Target, the YpoC family protein from Macrococcus: MNTRVKELEQILDVYSSERMLNSNEAKQLLDEYYHYILHLMNELNGVSHEKQVSSFTIKPLNYDERIQYINERKYHFMGYQQMKTMINELNKLIAVQHIKKKRQQ

Starting nanobody, numbered sequentially along its chain: QVQLVESGGGLVQPGGSLRLSCVDSRSILSKNILNWYRQAPGKERELVAALLLSGREAYADSVKGRFTISRDNAKNTVYLQMRDLKPEDTAVYYCNLFSLRPGADSPWGQGTQVTVSS

Computed backbone of the complex, before any changes:
């Protein structure tokens, strides 16, 4: 997880504990955090940042239902917590994928 | 390039006080979320205090009631007033200005050492 995203998560935890996730600045930060999920999905599926993908072939468990849940609650505690869980799972899947690629080379 | 210079650290006994300062050469305090982080040996850097754009102060549970973040815009300075210091507060302390712009990066300074020891 890159340095900006670690800092972003730490700051968002502050907004969450202060019950300010629906503030204007928090919404901007939550939008960036959400788009980081898409960034990780692109990495997991080997898609360049310049491509648009209508659907992903490699996904976390129940990804489509979970992303819909997040979008409906994007600026709310429950949506933020699901984003954190999703990003953690994506980081693990990407790590496993890198191990498999290394063994195939 | 944002340049942040931390100062005010030192050796202090348990129960003592220190005030840390962080000078911002670019005069951008009012445009950013202002933060103090600390890093103890062998541990990850942790957020201990934040001053949000609204002016709201937030603190890690371990320092609530003992630390106060503030700013002086005329001096382009962020402060961390630390009171009732404990050995577990021993760390290198860093200030940071966090931008709302997506993907923005902020370099880390050298920090200032705080050592709480009897």
């Amino acid at each position: 997880m890159n340095t900006r995203v670690k800092e972003l998560e730490q700051i968002l935890d502050v907004y969450s504990s202060e019950r300010m996730l629906n503030s204007n600045e928090a919404k901007q930060l939550l939008d960036e955090y959400y788009h980081y999920i898409l960034h990780l999905m692109n990495e997991l599926n080997g898609v360049s940042h310049e491509k648009q993908v209508s659907s992903f072939t490699i996904k976390p468990l129940n990804y489509d239902e979970r992303i819909q849940y997040i979008n409906e609650r994007k600026y709310h505690f429950m949506g933020y917590q699901q984003m954190k869980t999703m990003i953690n799972e994506l980081n693990k899947l990407i790590a496993v994928q890198h191990i498999k690629k290394k063994r195939q080379q | 390039q944002v340049q942040l210079v931390e100062s005010g650290g030192g050796l202090v006994q348990p129960g003592g006080s220190l005030r840390l300062s962080c000078v911002d050469s670019r005069s951008i305090l009012s445009k950013n979320i202002l933060n103090w982080y600390r890093q103890a040996p062998g541990k990850e850097r942790e957020l201990v205090a934040a001053l949000l754009l609204s002016g709201r102060e937030a603190y890690a549970d371990s320092v609530k009631g003992r630390f106060t973040i503030s700013r002086d815009n005329a001096k382009n300075t962020v402060y961390l007033q630390m009171r009732d210091l404990k050995p577990e507060d021993t760390a290198v302390y860093y200030c940071n200005l966090f931008s709302l712009r997506p993907g923005a990066d902020s370099p880390w300074g050298q920090g200032t050492q705080v050592t709480v020891s009897s």

Every structure and outcome here reflects a computed view of the interface, and none was measured in a lab.

## Candidate 1

R56Y replaced a CDR2 arginine that lay against target M20 and formed a salt bridge with E18. In CDR3, F98R replaced a ring resting on target R4, E7, L8 and I11, while R101Y and A104V changed residues with backbone hydrogen bonds to target R4.

The candidate ranked far worse than the starting design, which remained the running best. No reliable pose emerged. An arginine at 98 may have suited neither the hydrophobic patch nor the positive charge of target R4.

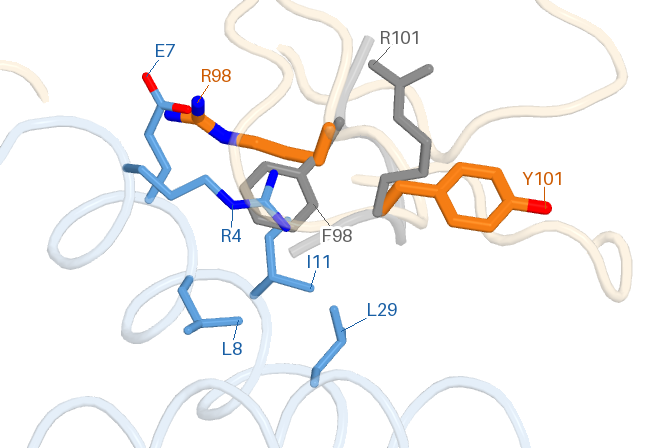
F98R and R101Y overlaid on the earlier pose near target R4, E7 and I11, with old side chains gray, new ones orange and target residues blue. These views use one predicted model apiece and draw its polar contacts as dashes; only those that persist from model to model count as bonds in the text.

## Candidate 2

L52V shortened a CDR2 leucine touching target Y15 and M20, R56I removed the charge paired with target E18, and P102L replaced a CDR3 proline against target E32.

The predicted effect was strongly negative, and the binder could not be placed with confidence. The two β-branched side chains may have fitted poorly around target M20, though losing the proline could also have loosened CDR3.

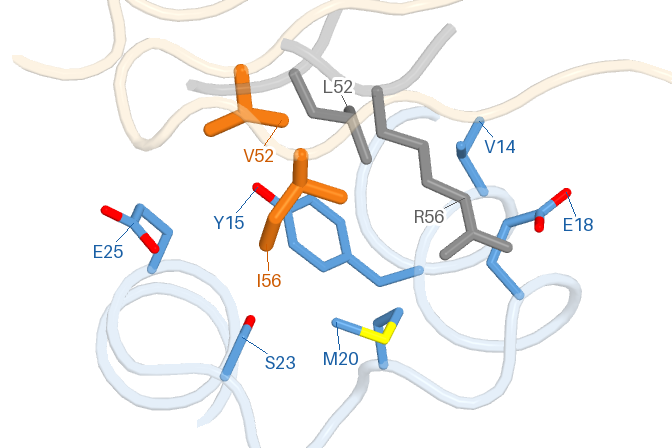
L52V and R56I beside target Y15, E18 and M20.

## Candidate 3

L52K put a charge where leucine met target Y15 and M20, and F98H put a smaller, polar ring by target L8 and I11. R101W changed a residue with a backbone hydrogen bond to target R4.

This set scored far below the running best and gave no dependable pose. Making two hydrophobic contacts polar at once was a plausible cause.

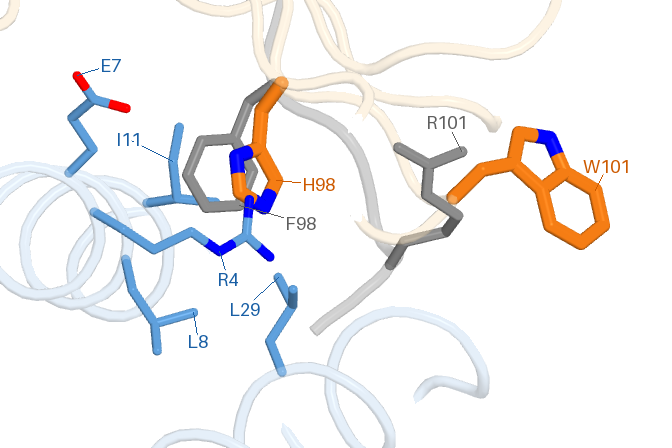
F98H and R101W overlaid on the earlier pose near target R4, L8 and I11.

## Candidate 4

R56Y exchanged the salt bridge partner of target E18 for an aromatic ring. In CDR3, N96I altered a residue grazing target E7, and A104Q enlarged one with a backbone hydrogen bond to target R4.

Together they were predicted to be highly damaging. The pose was unresolved and the cause unclear, but keeping binder F98 was evidently not enough.

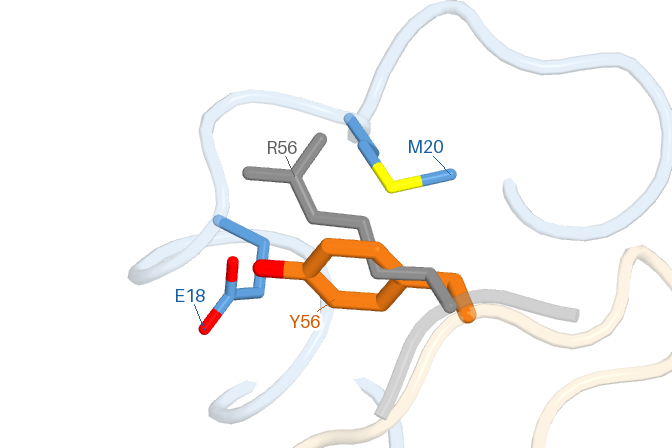
R56Y overlaid on the earlier pose beside target E18 and M20.

## Candidate 5

L52E and L100D turned two leucines into acids, the first against target Y15 and M20, the second against target E25 and L29. A104N changed the alanine hydrogen-bonded through the backbone to target R4.

The result ranked far worse than the running best, with no trustworthy placement. Both carboxylates may have been repelled by the acidic surface around target E25.

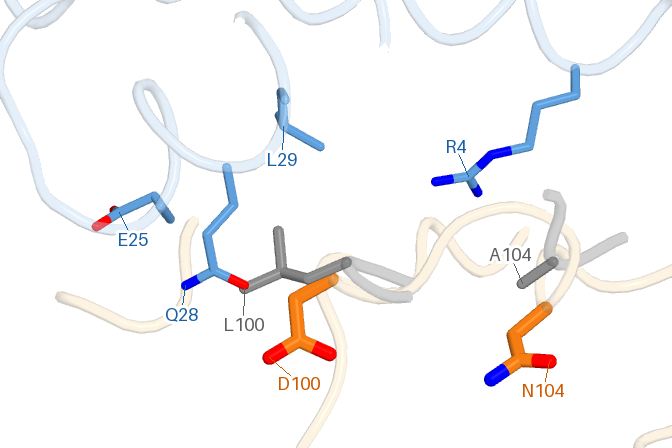
L100D and A104N overlaid on the earlier pose near target R4, E25 and L29.

## Candidate 6

L52F enlarged the leucine on target Y15 and M20, and L100F the one on target E25 and L29. P102S replaced the proline against target E32, and G103W the glycine with a backbone hydrogen bond to that glutamate.

The combination was predicted to be severely deleterious, and its contacts could not be established. The added rings may have crowded the interface, or the loss of proline and glycine may have reshaped CDR3.

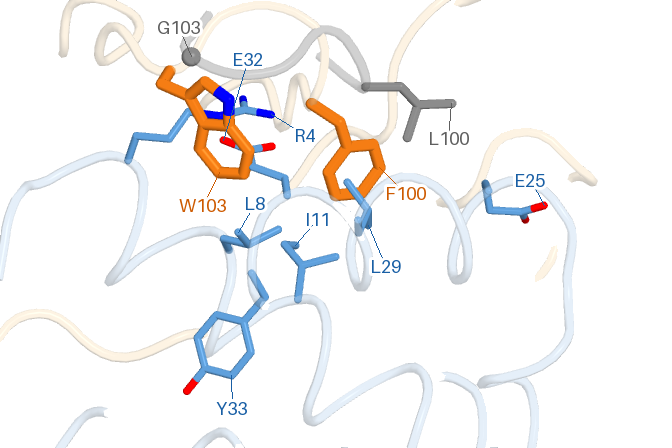
L100F and G103W overlaid on the earlier pose near target E25, L29 and E32.

## Candidate 7

L53P, R56Q and E57P all fell in CDR2. Binder L53 had rested on target E25, R56 had contacted target E18 and M20, and E57 had only brushed target E18.

This candidate ranked better and became the running best, carrying all three edits forward. P53 kept the contact with target E25, and P57 lightly touched target Y15 and M20. Q56 gave up the salt bridge but lay against target Y15 and M20, with a backbone hydrogen bond to Y15.

Elsewhere, binder A50 gained a backbone hydrogen bond to target Y15, binder I33 reached target L29, and binder N35 met target I11. Binder I33, L52 and A58 lost their packing against target Y15, M20 and E18, respectively. The prolines may have stiffened CDR2 in a useful shape, and removing an acid near target E18 may have eased repulsion, but no single edit could be credited.

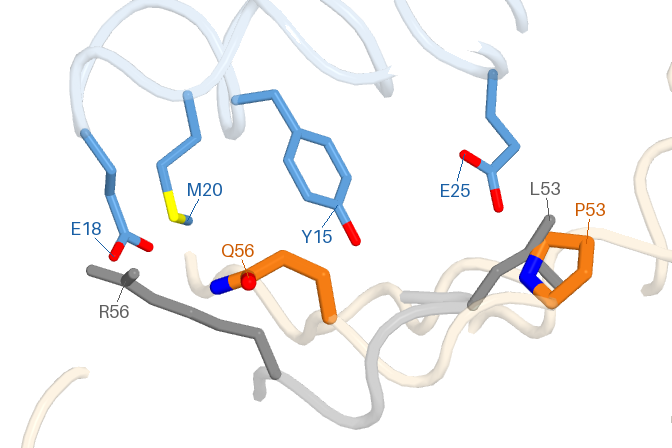
R56Q and L53P beside target Y15, E18, M20 and E25.

## Candidate 8

L34S changed a CDR1 residue with no lasting target contact. L52E replaced the leucine that now lay against target Y15 and E25, and R101D reversed a charge grazing target R4.

The candidate scored far below the new running best and had no credible pose. Repulsion between binder E52 and target E25 was a likely contributor.

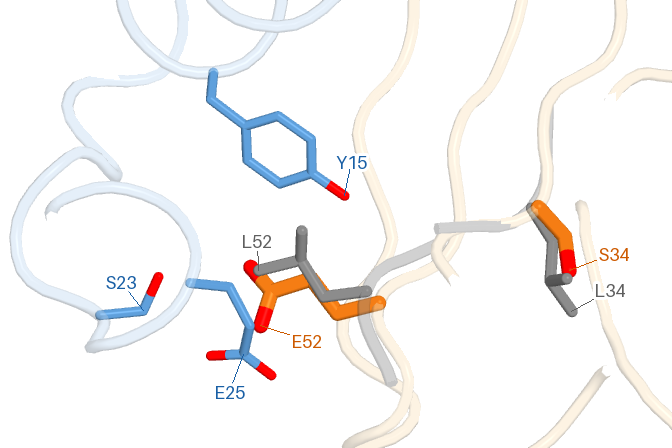
L52E and L34S overlaid on the earlier pose, with target Y15, S23 and E25.

## Candidate 9

L51V and P57Q altered CDR2 residues in light contact with target Y15, the proline also brushing M20. F98S removed the ring on target R4, E7, L8, I11 and L29, and L100I reshaped the side chain on target E25 and L29.

Their predicted effect was sharply negative, leaving the pose undetermined. Serine was probably too small and polar to cover the patch beneath the phenylalanine.

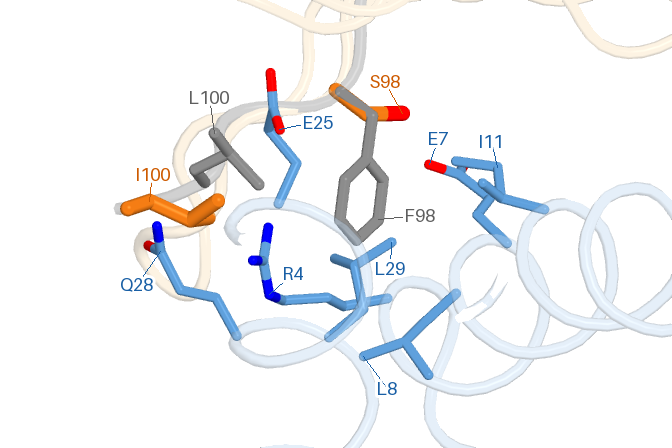
F98S and L100I overlaid on the earlier pose near target L8, I11, E25 and L29.

## Candidate 10

L29I and L34S changed binder CDR1 residues without stable target contacts. L52H replaced the leucine on target Y15 and E25, and R101D the arginine skimming target R4.

The set was predicted to be beneficial, and all four edits entered the running best. H52 lay against target E25, binder I29 and S34 still made no lasting contact, and D101 only grazed target R4. Binder S54 and Q56 gained packing against target E25, and A58 against target M20. Binder N35 drew back from target I11, and A50 lost its packing and hydrogen bond with target Y15.

Candidate 8 had shared the same parent, L34S and R101D, so the difference lay in position 52 or in L29I. Position 52 seemed likelier, since histidine offers a polar ring beside target E25 without bringing a negative charge.

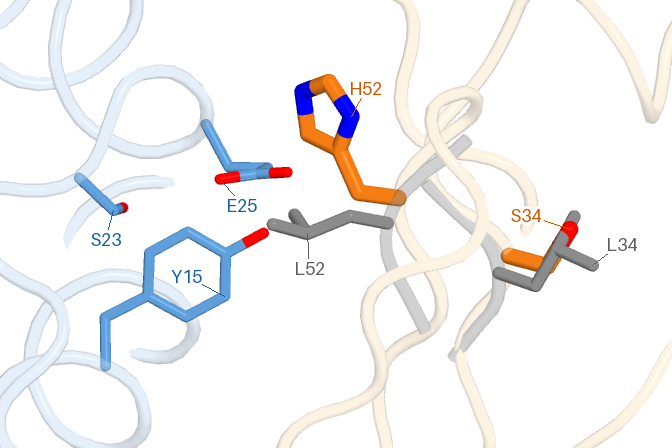
L52H and L34S, with target Y15, S23 and E25.

## Candidate 11

F98L replaced the ring on target R4, E7, L8 and I11, and L100K changed a residue that now had a backbone hydrogen bond to target Q28. N35Q altered a marginal contact with target I11, and S106N marginal ones with target R4 and E7.

The candidate ranked far worse than the running best, and no convincing pose was found. Leucine kept position 98 hydrophobic but may have lacked the broad, flat face of phenylalanine.

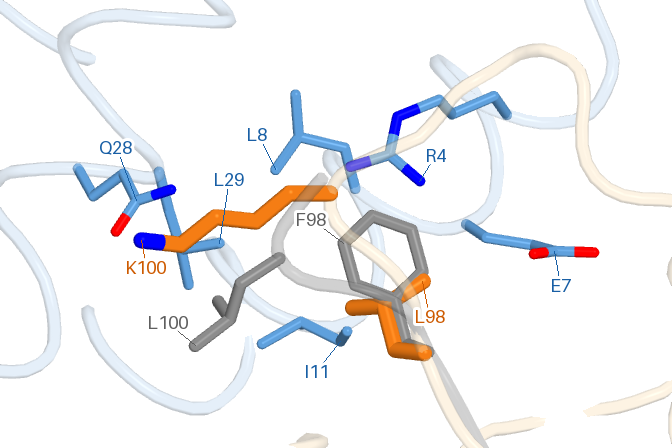
F98L and L100K overlaid on the earlier pose near target R4, I11 and Q28.

## Candidate 12

N35K added a charge where asparagine brushed target I11. Q56E put an acid where glutamine met target M20 and E25, and S99F enlarged a CDR3 residue with a backbone hydrogen bond to target R4.

These edits were predicted to be very damaging. The binder shifted, and none of the new residues held a steady contact. Binder I33 left target I11, A58 left target M20, and framework R45 lost its backbone hydrogen bond to target Q10. Repulsion from target E25, or added bulk at 35 and 99, could have driven the move.

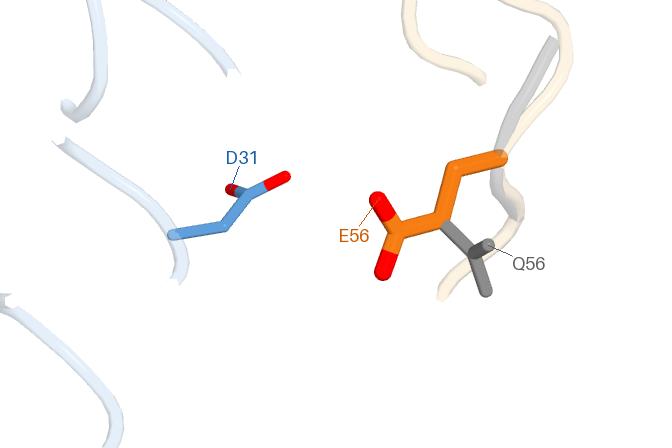
Q56E with target D31, the old binder overlaid on the new pose.

## Candidate 13

H52E replaced the histidine against target E25. D101N neutralized a residue grazing target R4, and A104V enlarged one that no longer had a stable contact.

The candidate scored far below the running best, without a reliable pose. Because the other edits were peripheral, an acid facing target E25 was the leading suspect, as in candidate 8.

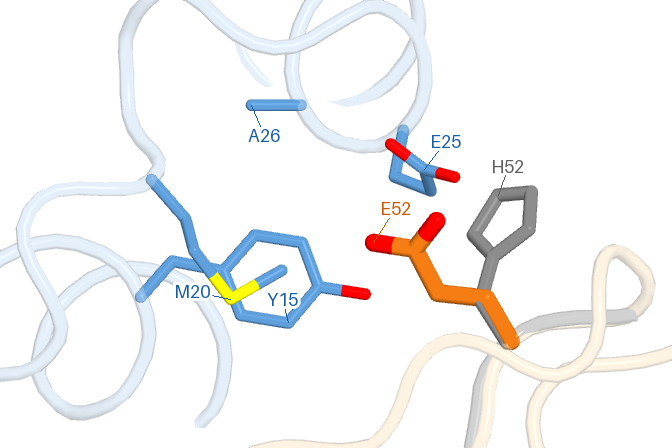
H52E overlaid on the earlier pose near target Y15, M20 and E25.

## Candidate 14

N35G removed a side chain skimming target I11, and P57L replaced a proline lightly touching target E18 and M20. F98V shrank the residue on target R4, E7, L8 and I11.

The predicted effect was again strongly negative, and the binder's placement was uncertain. Valine may have left target L8 and I11 poorly covered, while the other edits may have loosened the backbone.

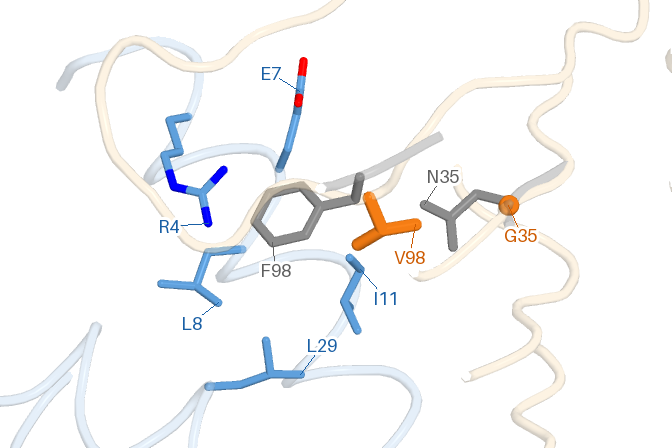
F98V and N35G overlaid on the earlier pose near target E7, L8 and I11.

## Candidate 15

S54Y replaced a CDR2 serine that sat against target E25 and hydrogen-bonded to it. N96G and S106G stripped CDR3 side chains that brushed target E7, the latter also R4.

This set was predicted to be heavily deleterious and yielded no dependable pose. Tyrosine may have been too long to reproduce the serine's hydrogen bond, and the glycines may have made CDR3 too flexible.

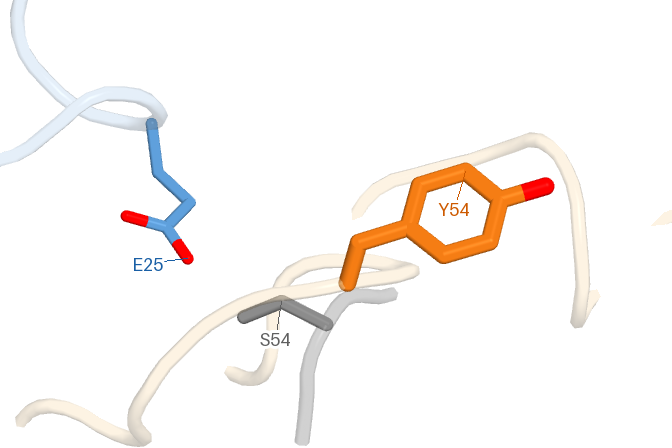
S54Y beside target E25.

## Candidate 16

L100N changed the residue with a backbone hydrogen bond to target Q28. The remaining edits altered faint contacts: P57S near target E18 and M20, D101E near target R4, and S106N near target R4 and E7.

The candidate ranked far worse than the running best and could not be confidently placed. The earlier contacts did not explain so large a drop.

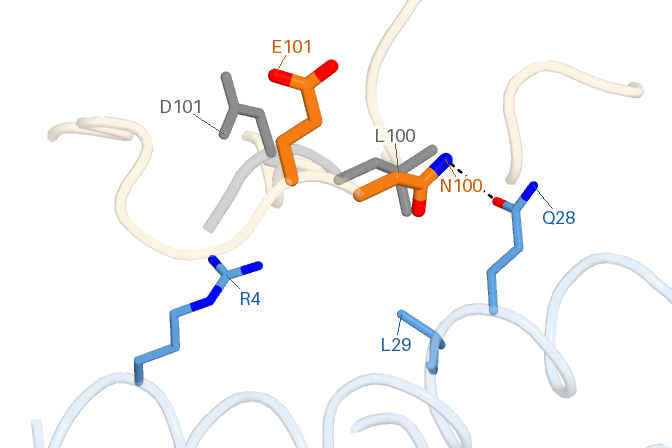
L100N and D101E overlaid on the earlier pose near target R4, Q28 and L29.

## The overall best

Candidate 10 was the overall best and ranked far better than the start, with a confidently predicted interface. It carried L29I, L34S, L52H, L53P, R56Q, E57P and R101D.

Final sequence: QVQLVESGGGLVQPGGSLRLSCVDSRSIISKNISNWYRQAPGKERELVAALHPSGQPAYADSVKGRFTISRDNAKNTVYLQMRDLKPEDTAVYYCNLFSLDPGADSPWGQGTQVTVSS

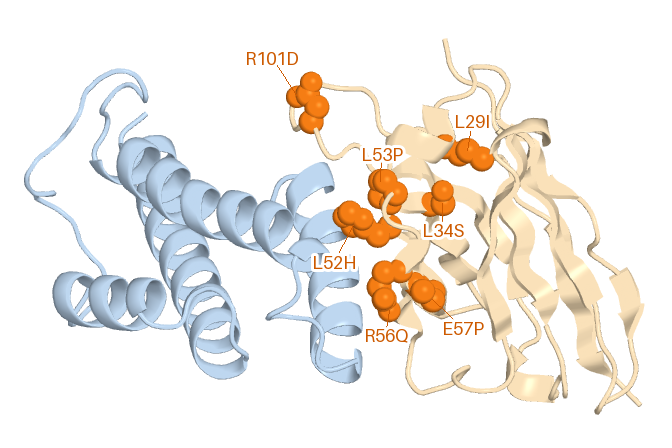
The whole final complex, with the target pale blue, the binder pale orange and side chains that differ from the start as orange spheres.

## What the predictions favored

Along the helix bearing target R4, E7, L8 and I11, the predictions favored phenylalanine at binder 98. Every candidate with arginine, histidine, serine, leucine or valine there ranked far worse, although each carried other edits. Binder S99 and W108 added hydrogen bonds to target R4 and E7, respectively, and hydrophobic I33 covered target I11 and L29. Binder L100 made a backbone hydrogen bond to target Q28, and P102 lay against target R4 and E32. Framework Y37, R45 and L47 gathered around target Q10, with L47 also reaching target I11 and V14.

Around target M20 and E25, the favored CDR2 combined polar, largely neutral H52, S54 and Q56 with prolines at 53 and 57. The original R56 salt bridge was dispensable in that setting. In the final model, target E18 instead paired with binder K64, touched A58 and formed a backbone hydrogen bond with Y59.

The predictions argued against acids facing target E25, most consistently at binder 52 and more tentatively at 56 and 100. Bulky replacements at 54, 56, 99 and 103 also appeared only in poorly ranked candidates. Since no edit was tried alone, these preferences remained inferences from combinations.